The target is PCu(A)C, a copper chaperone from Actinomadura. Its site combines short stretches of strand with loops rich in methionine and proline, forming a largely nonpolar surface with a few charged residues.

Target sequence: MKRSAAALAAFLLPLAACSAQDADDDGPRLTVTGAYVRQPPMPDMAAGYLTVRNSGTDADTLVAASSDISGEVQLHTTTPEGKMKQVESWAVPARGRLELSMGGDHLMLMRLKRMPKVGDTVTFTLRFTTSPPMTVRAPVKPTGHRPGSPGTEHEHG

The starting design is a 65-residue minibinder: EVKISFFKLASDYDFLMKKGAKKKLYKKDGKYVLRLEKEIKGKIYYFIFTMDKDYNIYFKVEEKQ

In silico complex, binder last:
């Protein structure tokens, strides 16, 4: 049995307590919050919104999305003139977030396989450059839904 | 016509439908057209939204008679 200095050096990193599976690993650490789809005014397309939070030390990039109800999901931005443009990707800054919002960046669901209605849930799969794909469930909200600011404009009466 | 965001479309649609507007949805030249008809103070207005194949949304209001 070899208890040589080499084995001791490798074992003397217990204070790092960093396992291959530990959340202390370098890189992005993504969480998705606030996902929803607005019930669309028109039958062929809908908009989806979500926030990707990154508590990690490295940036990531959202490069694609798909959905169970759509033949194609595109990433869109809105210019100050109200013009919508497809974009290829969005940065998710280290220790920051990517926030999709009305009047801003959003997911556009094209070629709908079914009409999303209030009470439904839409599934998104988000693909990133670095992180594994994330699947999120997005409730369908009324066409006029206005998400509150975090913590203060929530509807509760 | 002016360009609007999808957000503005959704907000205007919700407001007008809650006020009892009548909707007509059709396609013309590859564009979706949503027309909302609403009587306001004795006059009938058409709120017309057009979405082209590039997902630009245009809006105009016309008074009917």
């Amino acid at each position: 049995m070899k208890r040589s200095a080499a084995a001791l050096a490798a074992f003397l990193l217990p204070l790092a307590a960093c396992s291959a599976q530990d959340a202390d690993d370098d890189g992005p650490r993504l969480t998705v919050t606030g996902a929803y789809v607005r019930q669309p005014p028109m039958p062929d397309m809908a908009a989806g919104y979500l926030t990707v939070r990154n508590s990690g030390t490295d940036a990531d990039t959202l490069v694609a999305a798909s959905s169970d109800i759509s033949g194609e999901v595109q990433l869109h931005t809105t210019t100050p003139e109200g013009k919508m443009k497809q974009v290829e990707s969005w940065a998710v800054p280290a220790r920051g977030r990517l926030e999709l919002s009305m009047g801003g960046d959003h997911l556009m669901l094209m070629r709908l396989k079914r009409m999303p209605k209030v009470g439904d849930t839409v599934t998104f799969t988000l693909r990133f450059t670095t992180s594994p794909p994330m699947t999120v469930r997005a409730p369908v909200k009324p066409t006029g839904h206005r998400p509150g600011s975090p913590g203060t404009e929530h509807e509760h009466g | 016509e002016v360009k609007i965001s999808f957000f503005k479309l959704a907000s205007d649609y919700d407001f007008l439908m809650k006020k009892g507007a009548k909707k007509k949805l059709y396609k013309k030249d590859g564009k979706y057209v949503l027309r909302l008809e609403k009587e306001i103070k004795g006059k009938i207005y058409y709120f017309i939204f057009t979405m082209d194949k590039d997902y630009n949304i245009y809006f105009k209001v016309e008074e009917k008679q």

No experiment stands behind the structures or binding outcomes here; all are computed predictions.

At the start, F6 on the binder's first helix nestles among target P41, M45, A46, A47, M84 and M108, while binder F7 meets target M102 and binder L9 meets target P41. From the binder's strands, Y32, L34 and M51 gather around target M42. Each candidate makes swaps in the best binder so far, called the parent, and is compared with it.

## Candidate 1: Y13S, D14E

It seems from the prediction that the Y13S, D14E variant binds far less strongly than the parent. On the parent's helix, Y13 lies against target P41 and T143, and D14 against target T143 and G144. The variant cannot be placed reliably, so its contacts are unknown. Losing a ring against proline is a plausible cost, though the swaps are not tested separately.

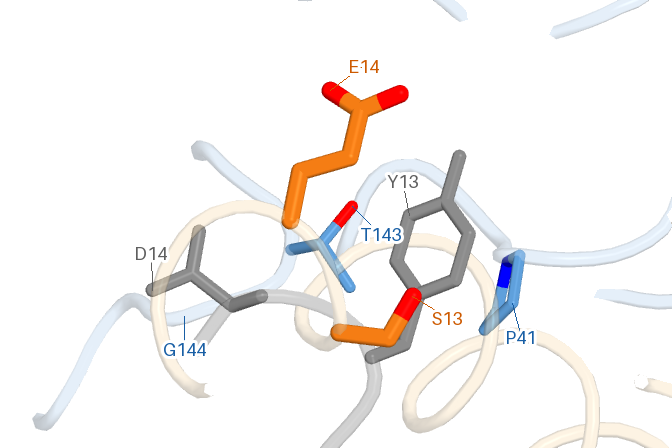
Y13S and D14E, overlaid on the parent's pose near target P41, T143 and G144, with old side chains gray, new ones orange and target residues blue. Only one of the repeated predictions is pictured each time, with dashes for its possible hydrogen bonds; the description keeps to bonds found in a majority of the models.

## Candidate 2: F6N, L9Y, Y32D

The way I see it, F6N with L9Y and Y32D is a large loss for predicted binding. No dependable pose emerges. Asparagine puts a small polar amide where binder F6 fills a nonpolar hollow, and tyrosine may crowd target P41. Aspartate replaces a hydrogen-bond partner of target D44 with a like charge that could repel it.

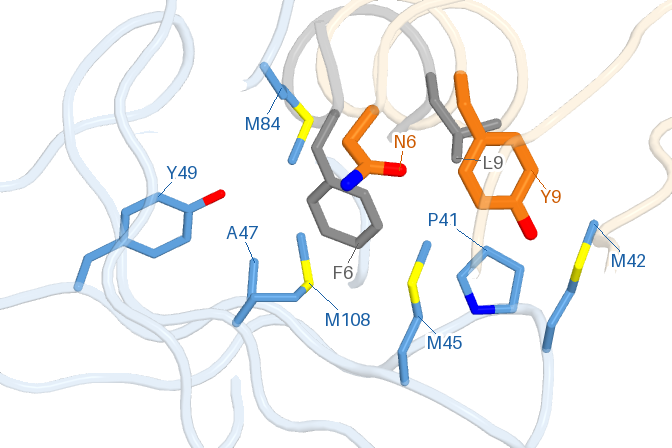
F6N and L9Y near target P41, M42, M45, M84 and M108.

## Candidate 3: A10D, Y13L

Model output for A10D with Y13L: impaired binding to the target. On the parent's helix, A10 only grazes target R38, P41 and T143. Aspartate might pair with that arginine, but there is no trustworthy pose to show it. A charge beside the proline, or the loss of the binder's Y13 ring, may be the cost.

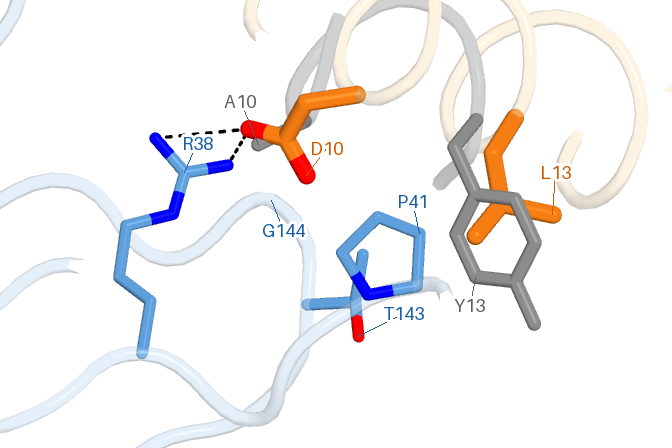
A10D and Y13L beside target R38, P41, T143 and G144.

## Candidate 4: F6Y, Y13H, Y32S

The short version for F6Y, Y13H and Y32S: much better predicted binding. Binder Y6 keeps the neighbors phenylalanine had, and H13 still presents a ring to target P41 and T143. On the second strand, S32 gives up contact with target M42 but retains the hydrogen bond to target D44.

Elsewhere, binder K23 gains a hydrogen bond to the backbone of target P41, and binder M51 reaches target D44. The smaller serine may let the sheet settle against this loop, but no single swap can take the credit. This candidate becomes the parent.

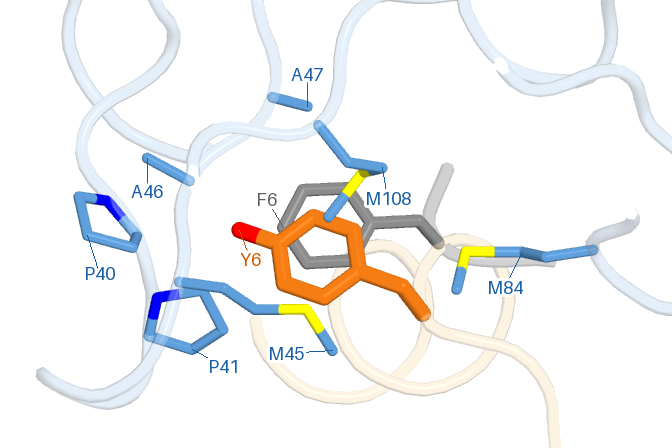
F6Y among target P41, M45, A46, A47, M84 and M108.

## Candidate 5: L25R, Y55L

The L25R, Y55L variant is expected to show weaker binding than the parent. On the first strand, L25 rests on target M42 and P43. Arginine instead hydrogen-bonds to the backbone of target P41, while binder K23 loses its bond there. On the fourth strand, L55 keeps target M45 and M110 but loses tyrosine's contact with target D44 and its bond to the target R111 backbone. The new bond apparently does not repay these losses.

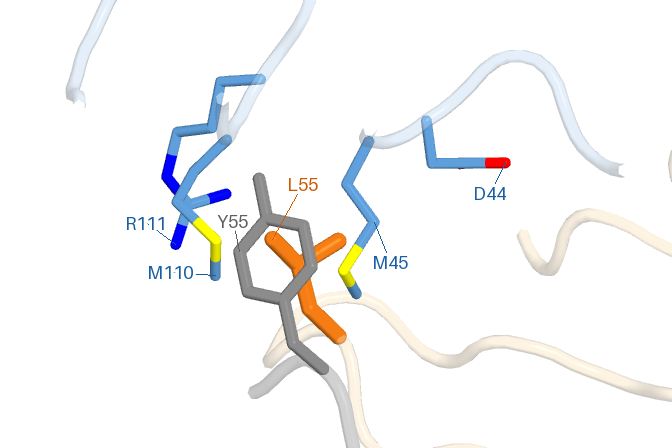
Y55L beside target D44, M45, M110 and R111.

## Candidate 6: L9M, V33A, Y55P

When it comes to L9M, V33A and Y55P, modelled binding gets much worse. Binder M9 keeps target M42 but lets go of target P41, and position 33 stays marginal. Binder P55 touches target M45, M84 and M110 without the bond to target R111, and proline may also distort its strand. New contacts from binder S5 to target K83 and binder I57 to target M84 do not appear to compensate.

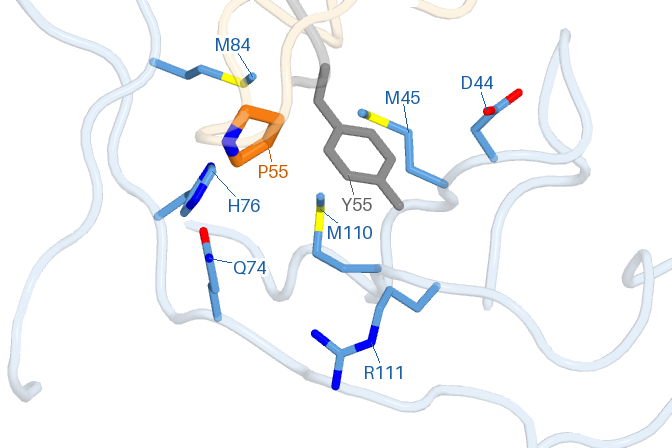
Y55P with target D44, M45, M84, M110 and R111.

## Candidate 7: S5D, L34I, Y55N

The S5D, L34I, Y55N variant seems, by computation, to bind far less strongly than the parent. Its placement is uncertain, leaving only the old contacts as a guide. Binder S5, in a loop, brushes target G82 and M84, which offer aspartate no countercharge. Isoleucine changes the shape facing target M42, and asparagine probably lacks the reach of binder Y55.

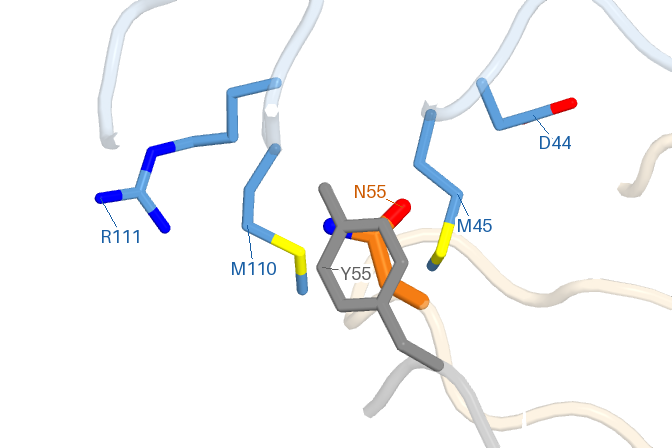
Y55N near target D44, M45, M110 and R111.

## Candidate 8: Y6D, F7D, S32Y

As I read the prediction, Y6D with F7D and S32Y is a heavy loss for binding. Both aspartates form salt bridges with target R38, and D7 hydrogen-bonds to target Y49 and the target G103 backbone. However, D6 loses target P41, M45, A46 and A47. Binder Y32 leans on target P43 and D44 without serine's hydrogen bond, and the contacts gained in candidate 4 disappear. Salt bridges appear to be poor payment for removing rings and burying charge among methionines.

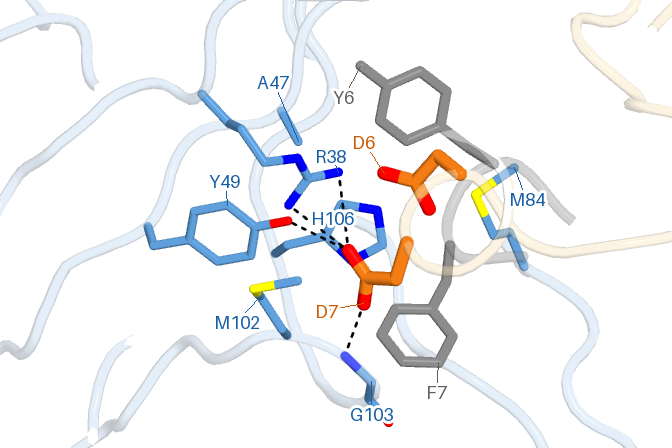
Y6D and F7D with target R38, Y49, M84, M102 and G103.

## Candidate 9: L9K, L34F

Model output for L9K with L34F: severely impaired binding. Both parent leucines touch target M42, and L9 also covers target P41. With no reliable pose, I can only infer that lysine brings charge into a nonpolar seam, or that phenylalanine overfills it.

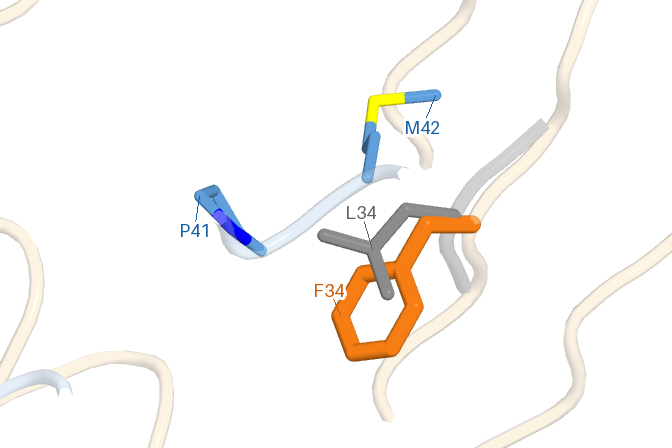
L34F, overlaid on the parent's pose beside target P41 and M42.

## Candidate 10: Y6L, H13M, L34A

In short, Y6L, H13M and L34A give much worse expected binding. The variant finds no convincing position on the target. All the new side chains are nonpolar, which suggests that shape matters too: the binder loses its flat rings against target P41, and alanine probably falls short of target M42.

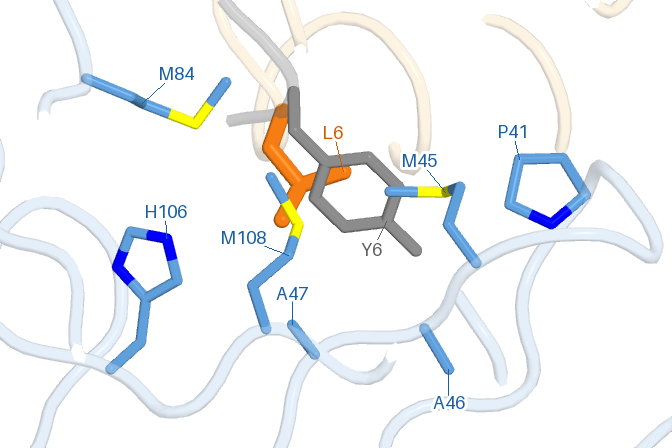
Y6L among target P41, M45, A47, M84 and M108.

## Candidate 11: F7W, H13N, S32I

The F7W, H13N, S32I variant is predicted to show far weaker binding than the parent. Binder W7 meets target M102 as phenylalanine does, while N13 keeps target P41 but loses target T143. Binder I32 spreads over target M42, P43 and D44, but its side chain cannot hydrogen-bond, and binder M51 slips off target D44. Leaving that aspartate beside a nonpolar group may be part of the penalty.

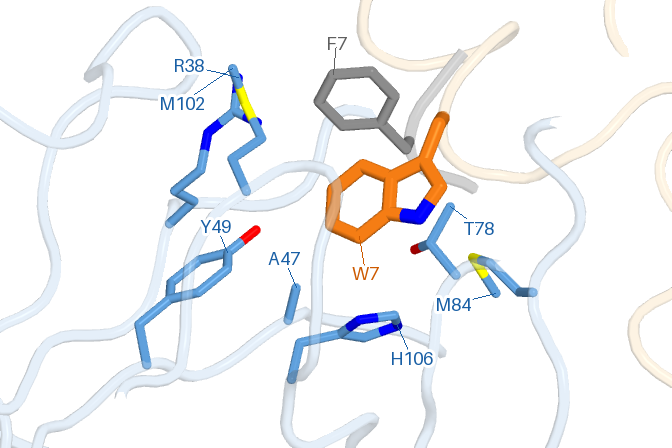
F7W near target R38, Y49, M84 and M102.

## Candidate 12: Y6F, F7L, L34Q

Now, with Y6F, F7L and L34Q, computed binding gets much worse. Binder F6 retains tyrosine's neighbors, but L7 only skims target Y49, M102 and G103. Binder Q34 sets a polar amide against target P41 and M42. The looser fit at position 7 and the polarity at 34 are plausible causes, although the missing hydroxyl at 6 may contribute.

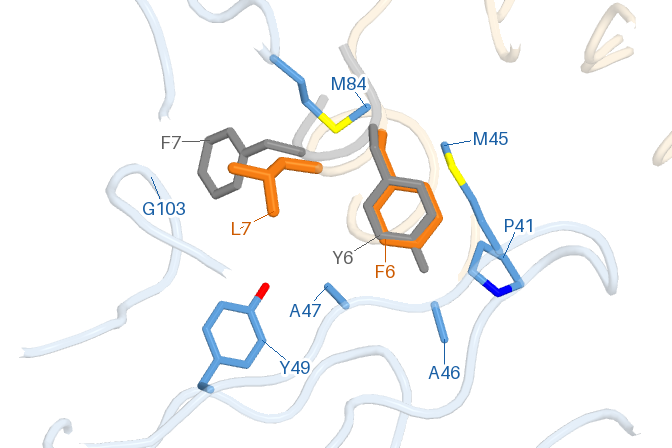
Y6F and F7L with target P41, M45, Y49, M84 and G103.

## Candidate 13: Y6D, V33S

It seems that the Y6D, V33S variant binds less strongly than the parent in the model. Binder D6 holds only target M84 and M108, losing the rest of the ring's surroundings. Position 33, on the second strand, hardly reaches target M42 with either side chain, so the lost ring is the likelier explanation.

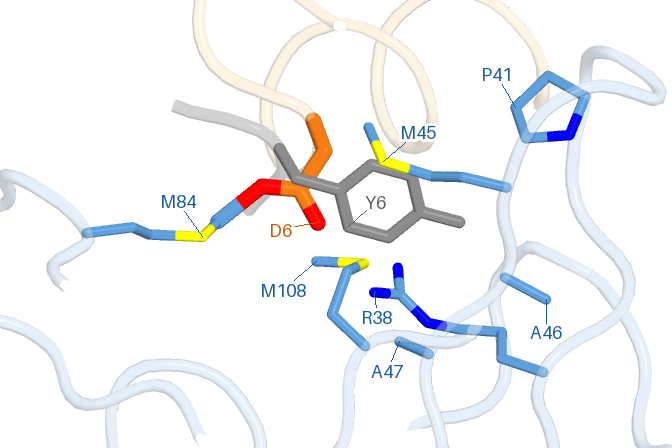
Y6D among target R38, P41, M45, M84 and M108.

## Candidate 14: Y6F, M51V

To my eye, Y6F with M51V is a loss for predicted binding. Binder F6 stays in the hollow, gaining target P40 and losing target M84. On the third strand, the shorter V51 keeps target M42 and M45 but no longer reaches target D44. These modest shifts do not reveal which swap is responsible.

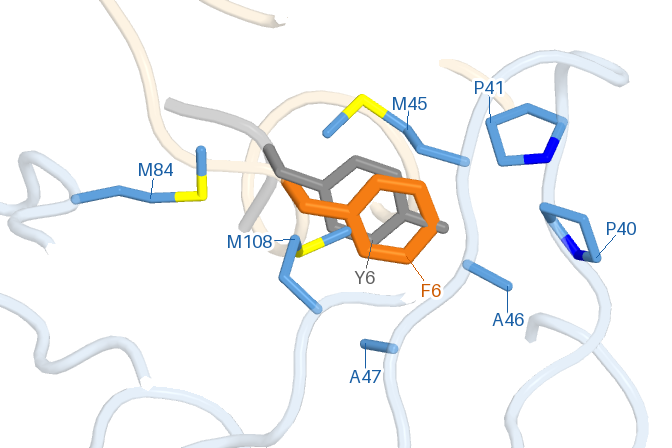
Y6F among target P40, P41, M45, M84 and M108.

## Candidate 15: S5N, A10I

Model output for S5N with A10I: improved binding to the target. Both parent residues make only glancing contact. In the binder's loop, N5 now hydrogen-bonds to the backbone of target G82 and rests on target M84. On the helix, I10 reaches target R38, P41, M102 and T143. The larger side chains appear to fill unused space, though their separate contributions are unknown. This candidate becomes the parent.

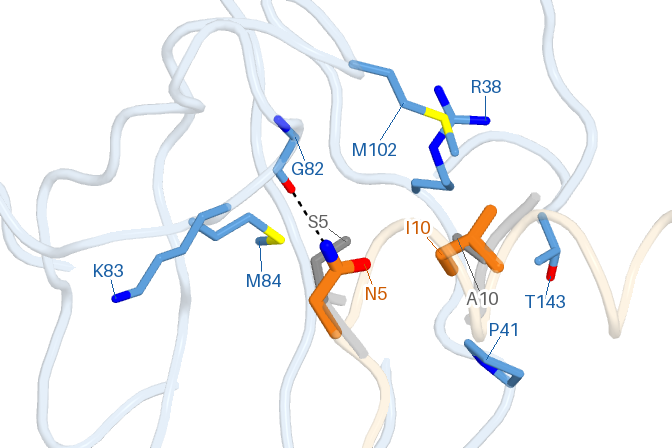
S5N and A10I with target R38, P41, G82, M84, M102 and T143.

## Candidate 16: S32Q, M51Y

The short version for S32Q with M51Y: much worse binding is predicted. Binder Q32 touches target P43 instead of hydrogen-bonding to target D44, and binder Y51 also loses that aspartate while keeping target M42 and M45. Binder N5 and L25 gain packing against target G82 and P43 respectively, but binder I10 leaves target M102. The added bulk may shift how the binder sits.

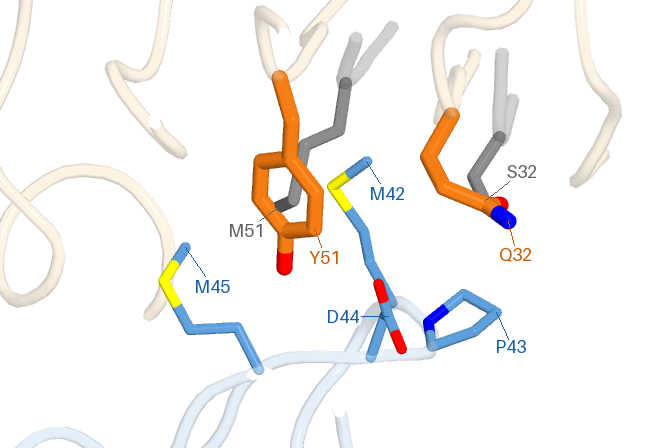
S32Q and M51Y beside target M42, P43, D44 and M45.

## The resulting design

Candidate 15 is the best overall, with predicted binding far better than at the start and a confidently modelled interface. It carries F6Y, Y13H and Y32S from candidate 4, plus S5N and A10I.

Final sequence: EVKINYFKLISDHDFLMKKGAKKKLYKKDGKSVLRLEKEIKGKIYYFIFTMDKDYNIYFKVEEKQ

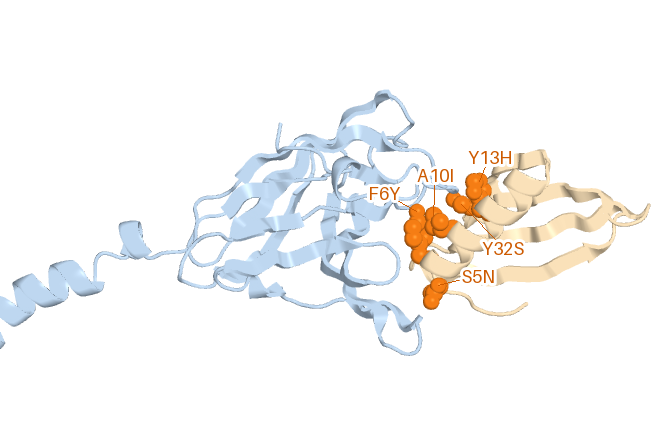
The whole final complex, with the target pale blue, the binder pale orange and side chains that differ from the start as orange spheres.

## What this target wants

The predictions favor an aromatic ring at binder position 6, seated among target M45, A47, M84 and M108. In the final model, tyrosine there also hydrogen-bonds to the target M45 backbone. Along the same helix they favor phenylalanine at 7 against target M102, and leucine at 9, isoleucine at 10 and histidine at 13 around target P41.

On the binder's sheet, they favor nonpolar L25, L34 and M51 around target M42, and tyrosine at 55 to span target M45 and M110 and reach the target R111 backbone. Compact polar side chains suit places with a hydrogen-bond partner: serine at 32 for target D44, and asparagine at 5 for the target G82 backbone.

Every candidate combines swaps, so these preferences remain inferences. The predictions argue against charge at binder positions 6, 7, 9 and 10, against removing the rings at 6, 7, 13 and 55, and against reshaping position 34 or adding bulk at 32, even when the swap brings new contacts.